# Nanobody substitutions against a Micrococcaceae GNAT family protein

Target sequence: MEVLHAATRHVFTSMQQVDRFEGQTREDNIAMRRTFLKCGWVKEAHYREGWPVEGGEPLASVAYAILRRDWETGRTTTFVWEDLVL

Starting nanobody, numbered sequentially rather than by an antibody scheme: QVQLQESGGGLEQAGDSLRLSCAASGLTDGISIMGWFRQAPGKEREFVAYIIDSDGDEYYTNSVKGRFTISRDNAKNTVYLQMNSLKPEDTAVYYCARLELRLVGSRVRPEFYWGQGTQVTVSS

Predicted starting complex, target first:
């Protein structure tokens, strides 16, 4: 938690070319997902069967990111999860 | 291929001191954060301390503030945890951890690496 928060600060203050800091975790890694959220990261993707599991059914990978603009402003750039209806 | 090797664990009496070492190899250029986590019997792994390689900033969990000190020797790629005023509650397996920040274009991805752990036992 504090480590990811410190890493986020460092990335945006020391790596000026970087516009997004992103990570993925397995869908059942609740602790890591909560850590992303507590650090202000936003869930952006759910990759069905995106995480192979040796000897078992694959699990989803979930992706989180924080944007430079949101980190600098303290706001959250929003998006709409609902997709086009066919 | 980041590899982390802890050393320095052992049996101590309450009030004594112990110094853990974590030597890192296989490192990449760039920004990293190194730290220590611990896992007591029957408990979840918990954060202890970290240090940011680029500026040396240190952070500690509340239960070890004032007693534990994290430091580094960049020439040896080694991070230390000086544990003073040990308490029986400090008994745990201590794991070295490293977070590397991977730059891909205009994006950064975190990668976590763990050591095998070293046992610290504090008797009253």

All structures and outcomes here are computed predictions, untested by experiment.

## Round 1: Y to Q at position 59, R to K at position 107

The binder's Y59 (CDR2) touches target E2, while R107 (CDR3) lies against target R20 and salt-bridges E22. What happens when both change?

Result: Predicted binding is about the same, so the starting design remains the running best. Q59 leaves E2, and binder Y50 gains a hydrogen bond to target R9. K107, still positive, keeps arginine's contacts.

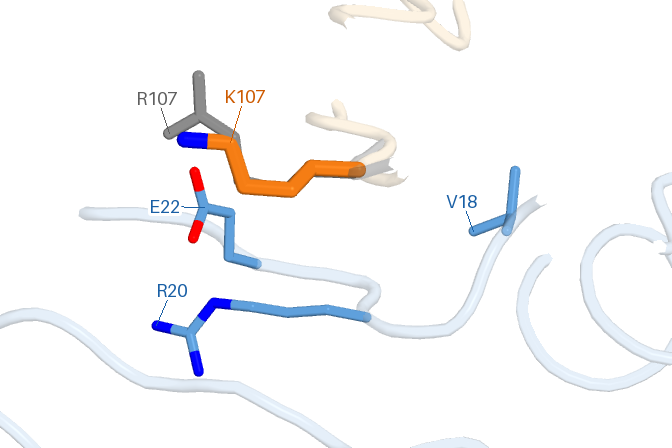
R to K at position 107 near target V18, R20 and E22, with the old side chain gray, the new one orange and the target blue. Only one of the repeated predictions is pictured each time, with dashes for its possible hydrogen bonds; the text counts only contacts that most of the models share.

## Round 2: L to I at position 103

L103 in CDR3 rests on target M15. How does its isomer fare?

Result: No real change in binding is expected, and leucine stays. I103 still meets M15, though binder V108 no longer does. Either greasy shape seems acceptable.

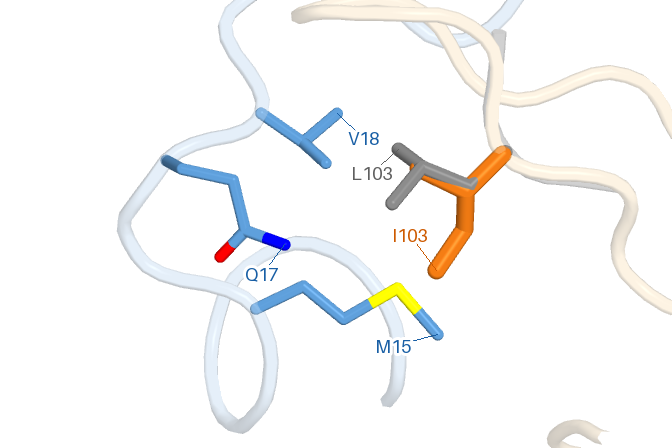
L to I at position 103, beside target M15, Q17 and V18.

## Round 3: L to I at position 101

L101, also in CDR3, packs against target F21. What does the same substitution do here?

Result: It is predicted to weaken binding and is dropped. The binder cannot be placed reliably, so contacts offer no explanation. Branching nearer the backbone may fit poorly against F21.

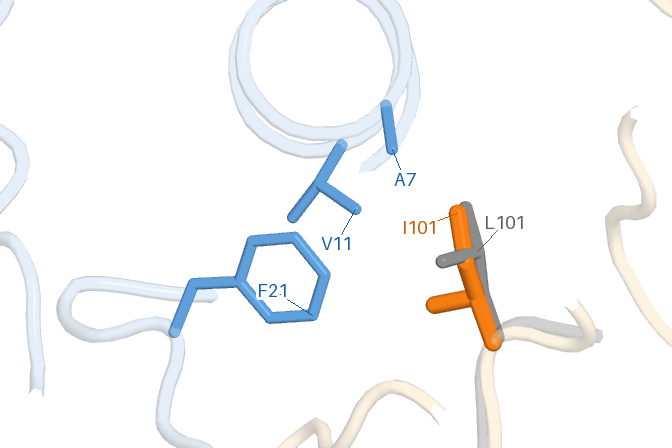
L to I at position 101, near target A7, V11 and F21.

## Round 4: L to M at position 103, R to P at position 107

Binder L103 touches target M15, and R107 contacts target R20 and E22. What follows from changing them together?

Result: The pair is expected to hurt and is discarded. No dependable bound structure emerges. Proline removes a charge and could distort the loop's backbone pairing with the target, but neither substitution is tested alone.

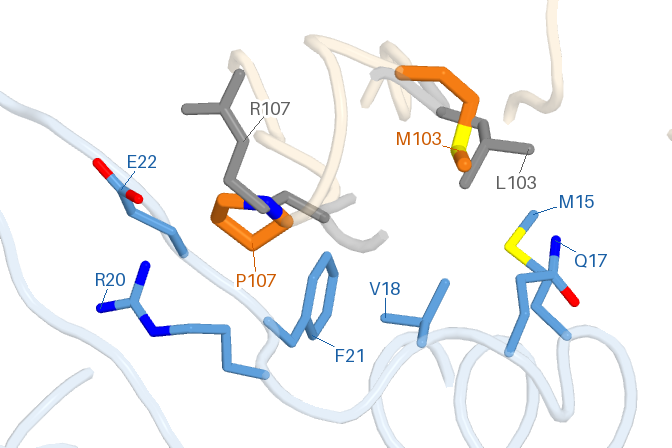
L to M at position 103 and R to P at position 107, with target M15, R20, F21 and E22.

## Round 5: I to L at position 31

I31 in CDR1 sits against target H10 and M15. How does leucine compare?

Result: Predicted binding holds steady, and I31 stays. L31 reaches the same residues, suggesting that the branching pattern matters little here.

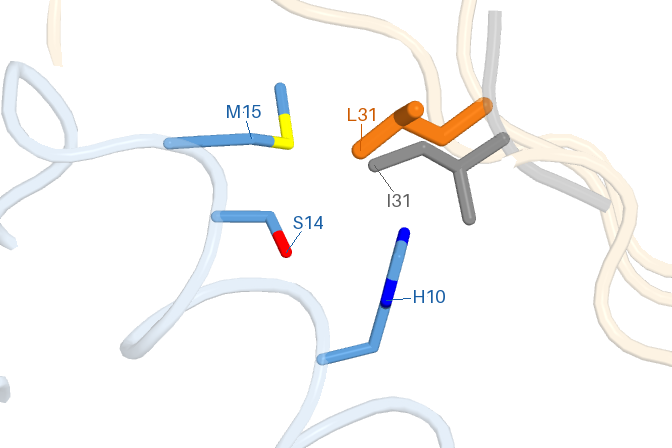
I to L at position 31, near target H10, S14 and M15.

## Round 6: R to Y at position 109

R109 in CDR3 forms a salt bridge with target E22. What does tyrosine do in its place?

Result: The variant is predicted to bind about as well and is not adopted. Y109 leans on E22 and hydrogen-bonds to it, perhaps compensating for the lost charge.

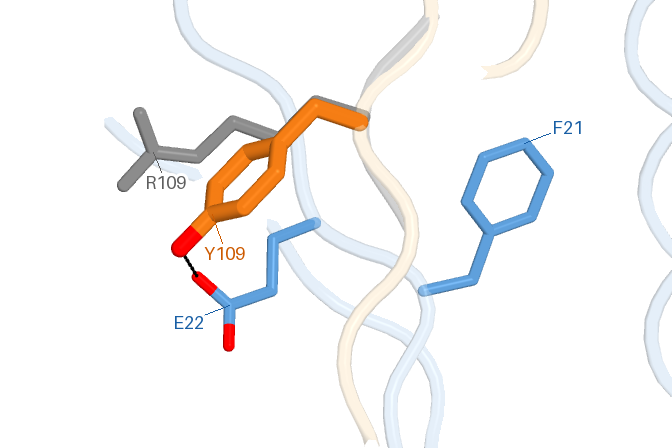
R to Y at position 109, beside target F21 and E22.

## Round 7: S to R at position 106

S106 in CDR3 makes backbone hydrogen bonds with target D19 and R20. What is the effect of a long, positive side chain?

Result: This substitution is predicted to boost binding and enters the running best. R106 keeps the backbone bonds, salt-bridges D19, hydrogen-bonds to the backbone of target Q17 and packs against both. Arginine's reach and charge probably suit this acidic loop.

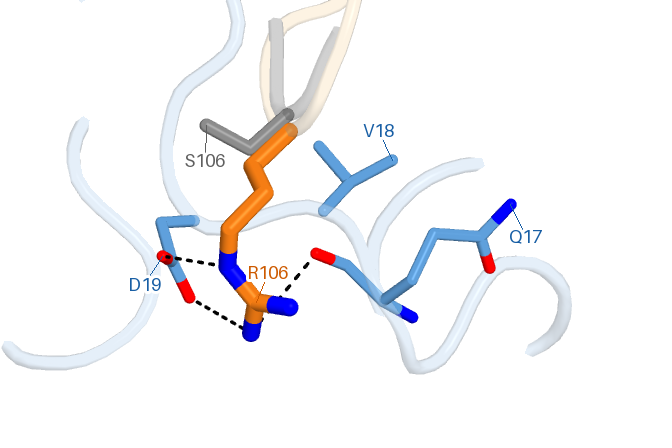
S to R at position 106, with target Q17, V18 and D19.

## Round 8: R to Q at position 107

Binder R107 lies along target R20 and pairs with E22. How does neutral glutamine fare?

Result: The variant is predicted to bind worse, so R107 stays. Q107 touches and hydrogen-bonds to R20 but loses E22. Since lysine kept that salt bridge and was tolerated in round 1, positive charge is probably what matters.

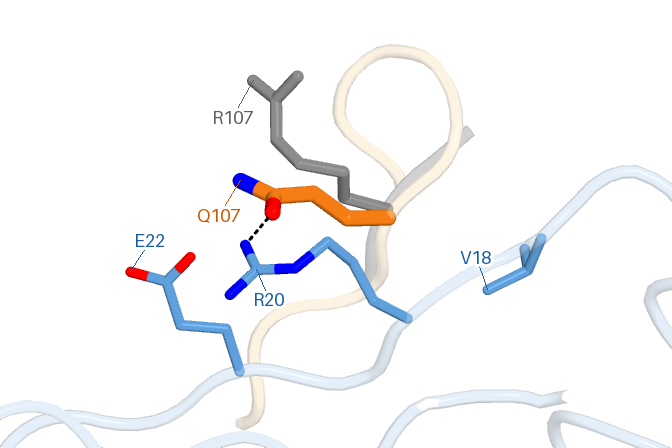
R to Q at position 107, near target V18, R20 and E22.

## Round 9: M to T at position 34

M34 in CDR1 has no consistent contact with the target. What does a smaller residue do?

Result: Threonine is expected to help and is carried forward. It has no consistent contact either, but binder L99 gains target L4 while Y50 loses target V3. The effect may be indirect, through how the loops sit.

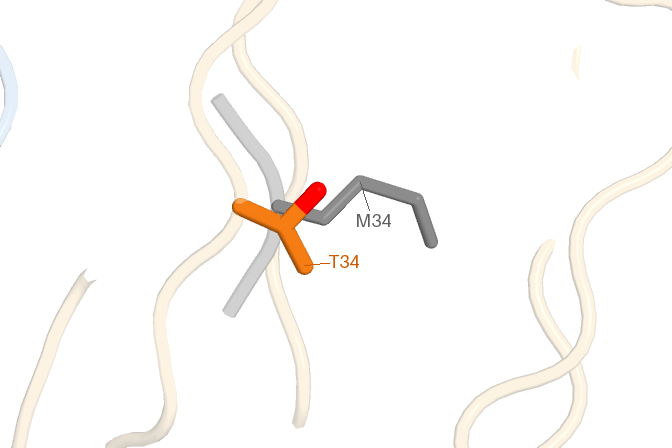
M to T at position 34, with no target residue close enough to draw.

## Round 10: S to D at position 54, P to L at position 110

S54 in CDR2 only grazes target H10, and P110 in CDR3 contacts target F21, G23 and W41. What do these substitutions do together?

Result: They are predicted to strengthen binding greatly, and both join the running best. D54 packs and hydrogen-bonds with H10. L110 nestles against target F21 and F36 and forms a backbone hydrogen bond with E22, which proline, lacking an amide hydrogen, cannot donate. Binder L103 and V108 lose target M15, and R106 loses its backbone bond to R20. Either substitution, or both, could account for the gain.

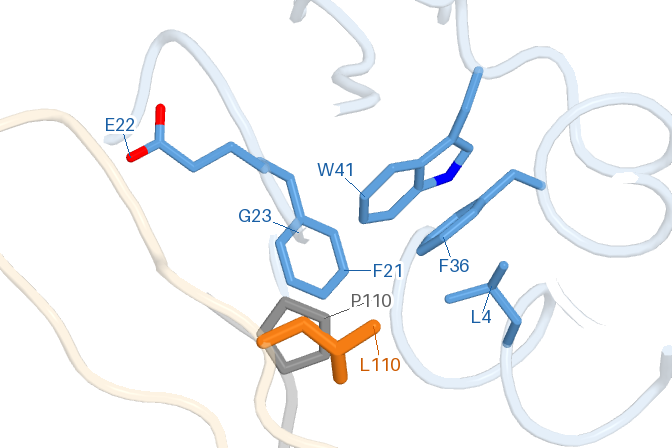
P to L at position 110, among target F21, E22, G23, F36 and W41.

## Round 11: R to M at position 109

Binder R109 still salt-bridges target E22. How does methionine compare?

Result: Predicted binding barely moves, and R109 is retained. M109 simply rests on E22. With tyrosine also tolerated, this charge looks dispensable.

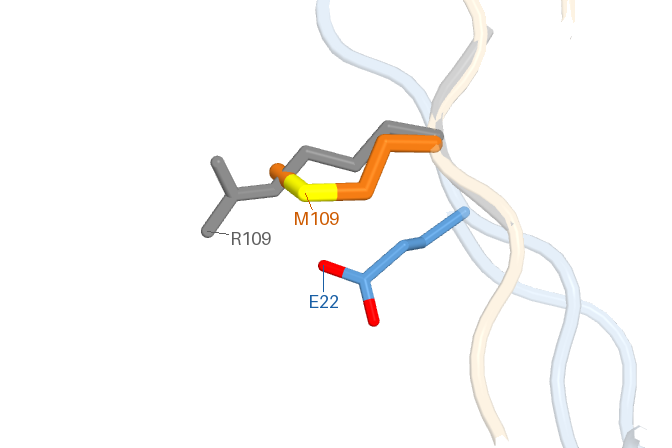
R to M at position 109, next to target E22.

## Round 12: I to F at position 33

I33 in CDR1 meets V3 and A7 on a target helix. What does an aromatic ring do there?

Result: It is predicted to diminish binding and is rejected. F33 adds target A6 and H10, and binder Y50 regains V3. However, Y50 loses its hydrogen bond to R9, and binder I52 and L99 lose H10 and L4 respectively. The ring may crowd its neighbors off the helix.

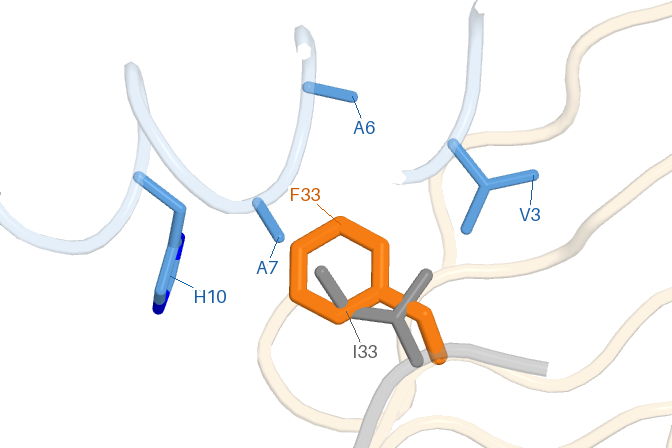
I to F at position 33, facing target V3, A6, A7 and H10.

## Round 13: I to P at position 52, D to E at position 55

In CDR2, I52 packs against target H10, which D55 just brushes. What happens when both are replaced?

Result: The variant is predicted to bind far worse and is set aside. Neither new residue holds a target contact, binder D54 stops packing against H10, and L99 loses target L4. Proline may reshape the loop, though its share cannot be separated from glutamate's.

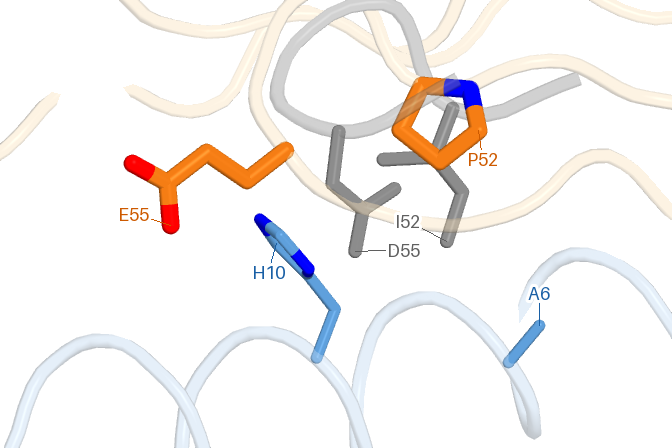
I to P at position 52 and D to E at position 55, near target A6 and H10.

## Round 14: D to N at position 54, L to S at position 101

Binder D54 hydrogen-bonds to target H10, and L101 rests on target F21. How do asparagine and serine fare?

Result: The pair is expected to hurt badly and is not kept. N54 scarcely reaches H10, and S101 loses F21. Binder L99 trades target V3 for A7, F47 leaves E2, and Y50 loses its bond to R9. Giving up the hydrogen bond, the hydrophobic packing or both could explain the drop.

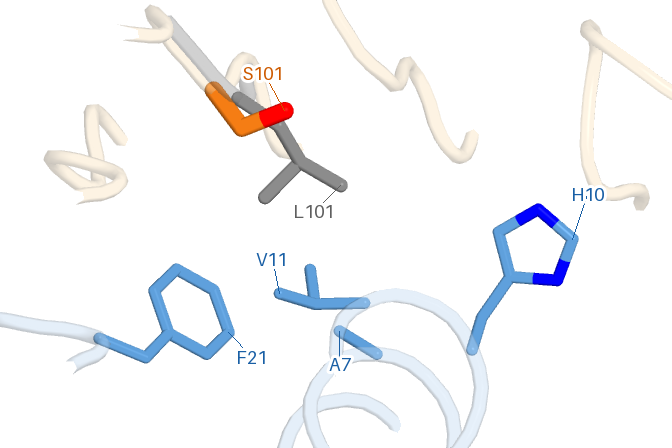
L to S at position 101, near target A7, H10, V11 and F21.

## Round 15: Y to H at position 59

Binder Y59 now has no lasting target contact. What does histidine change?

Result: Binding is expected to stay level, and tyrosine remains. H59 is no more engaged, suggesting a peripheral position.

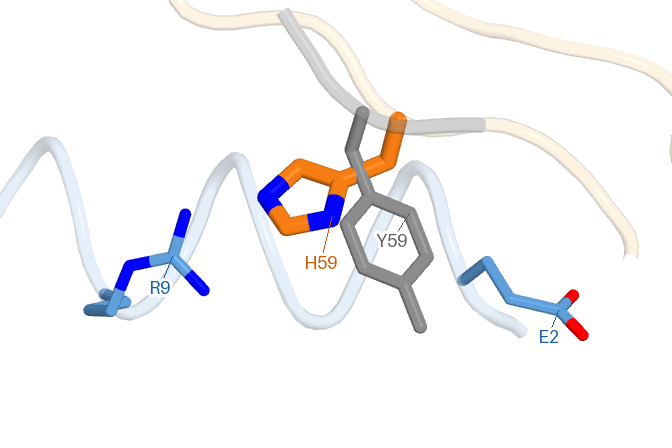
Y to H at position 59, near target E2 and R9.

## Round 16: L to V at position 99

L99 in CDR3 touches target V3 and L4. How does shorter valine do?

Result: Predicted binding is much the same, so L99 stays. V99 keeps only V3, binder L101 gains target V11, and L110 trades target F36 for W41. This repacking may offset the loss.

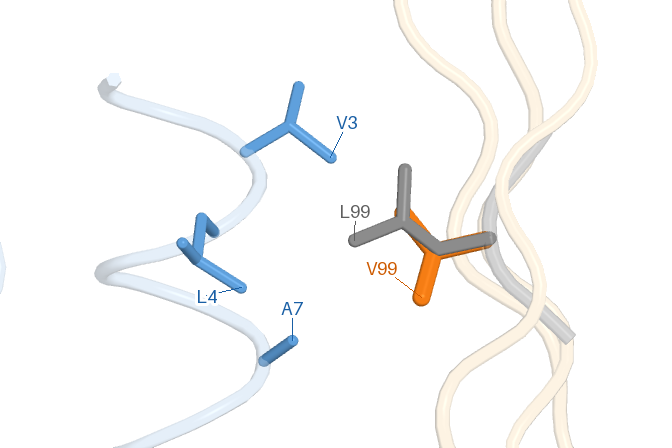
L to V at position 99, with target V3, L4 and A7.

## What the predictions favor

The best design overall comes from round 10 and is predicted to bind far better than the start. It carries M to T at position 34, S to D at position 54, S to R at position 106 and P to L at position 110.

Final sequence: QVQLQESGGGLEQAGDSLRLSCAASGLTDGISITGWFRQAPGKEREFVAYIIDDDGDEYYTNSVKGRFTISRDNAKNTVYLQMNSLKPEDTAVYYCARLELRLVGRRVRLEFYWGQGTQVTVSS

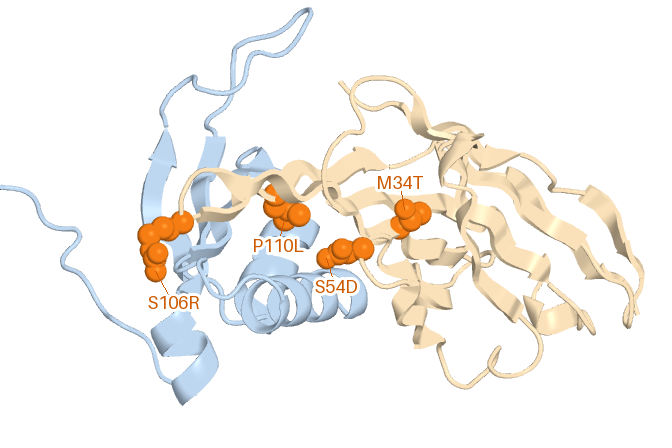
The final complex, with the target pale blue, the binder pale orange and side chains that differ from the start as orange spheres.

The predictions favor a CDR3 whose backbone pairs with target D19, R20 and E22 through binder positions 106, 108 and 110. Positive side chains at 106 and 107 complement target D19 and E22, while hydrophobic L101, V108 and L110 cover target F21.

Along the target's first helix, they favor aliphatic residues at binder positions 33 and 99, Y50 bonded to target R9, and I52 and D54 against H10. Threonine is preferred to methionine at 34. Positions 31, 59, 103 and 109 allow some variation.

Substitutions to avoid are phenylalanine at 33, isoleucine at 101 and glutamine at 107. Proline at 52 or 107, asparagine at 54 and serine at 101 are also suspect, though each appears only alongside another substitution.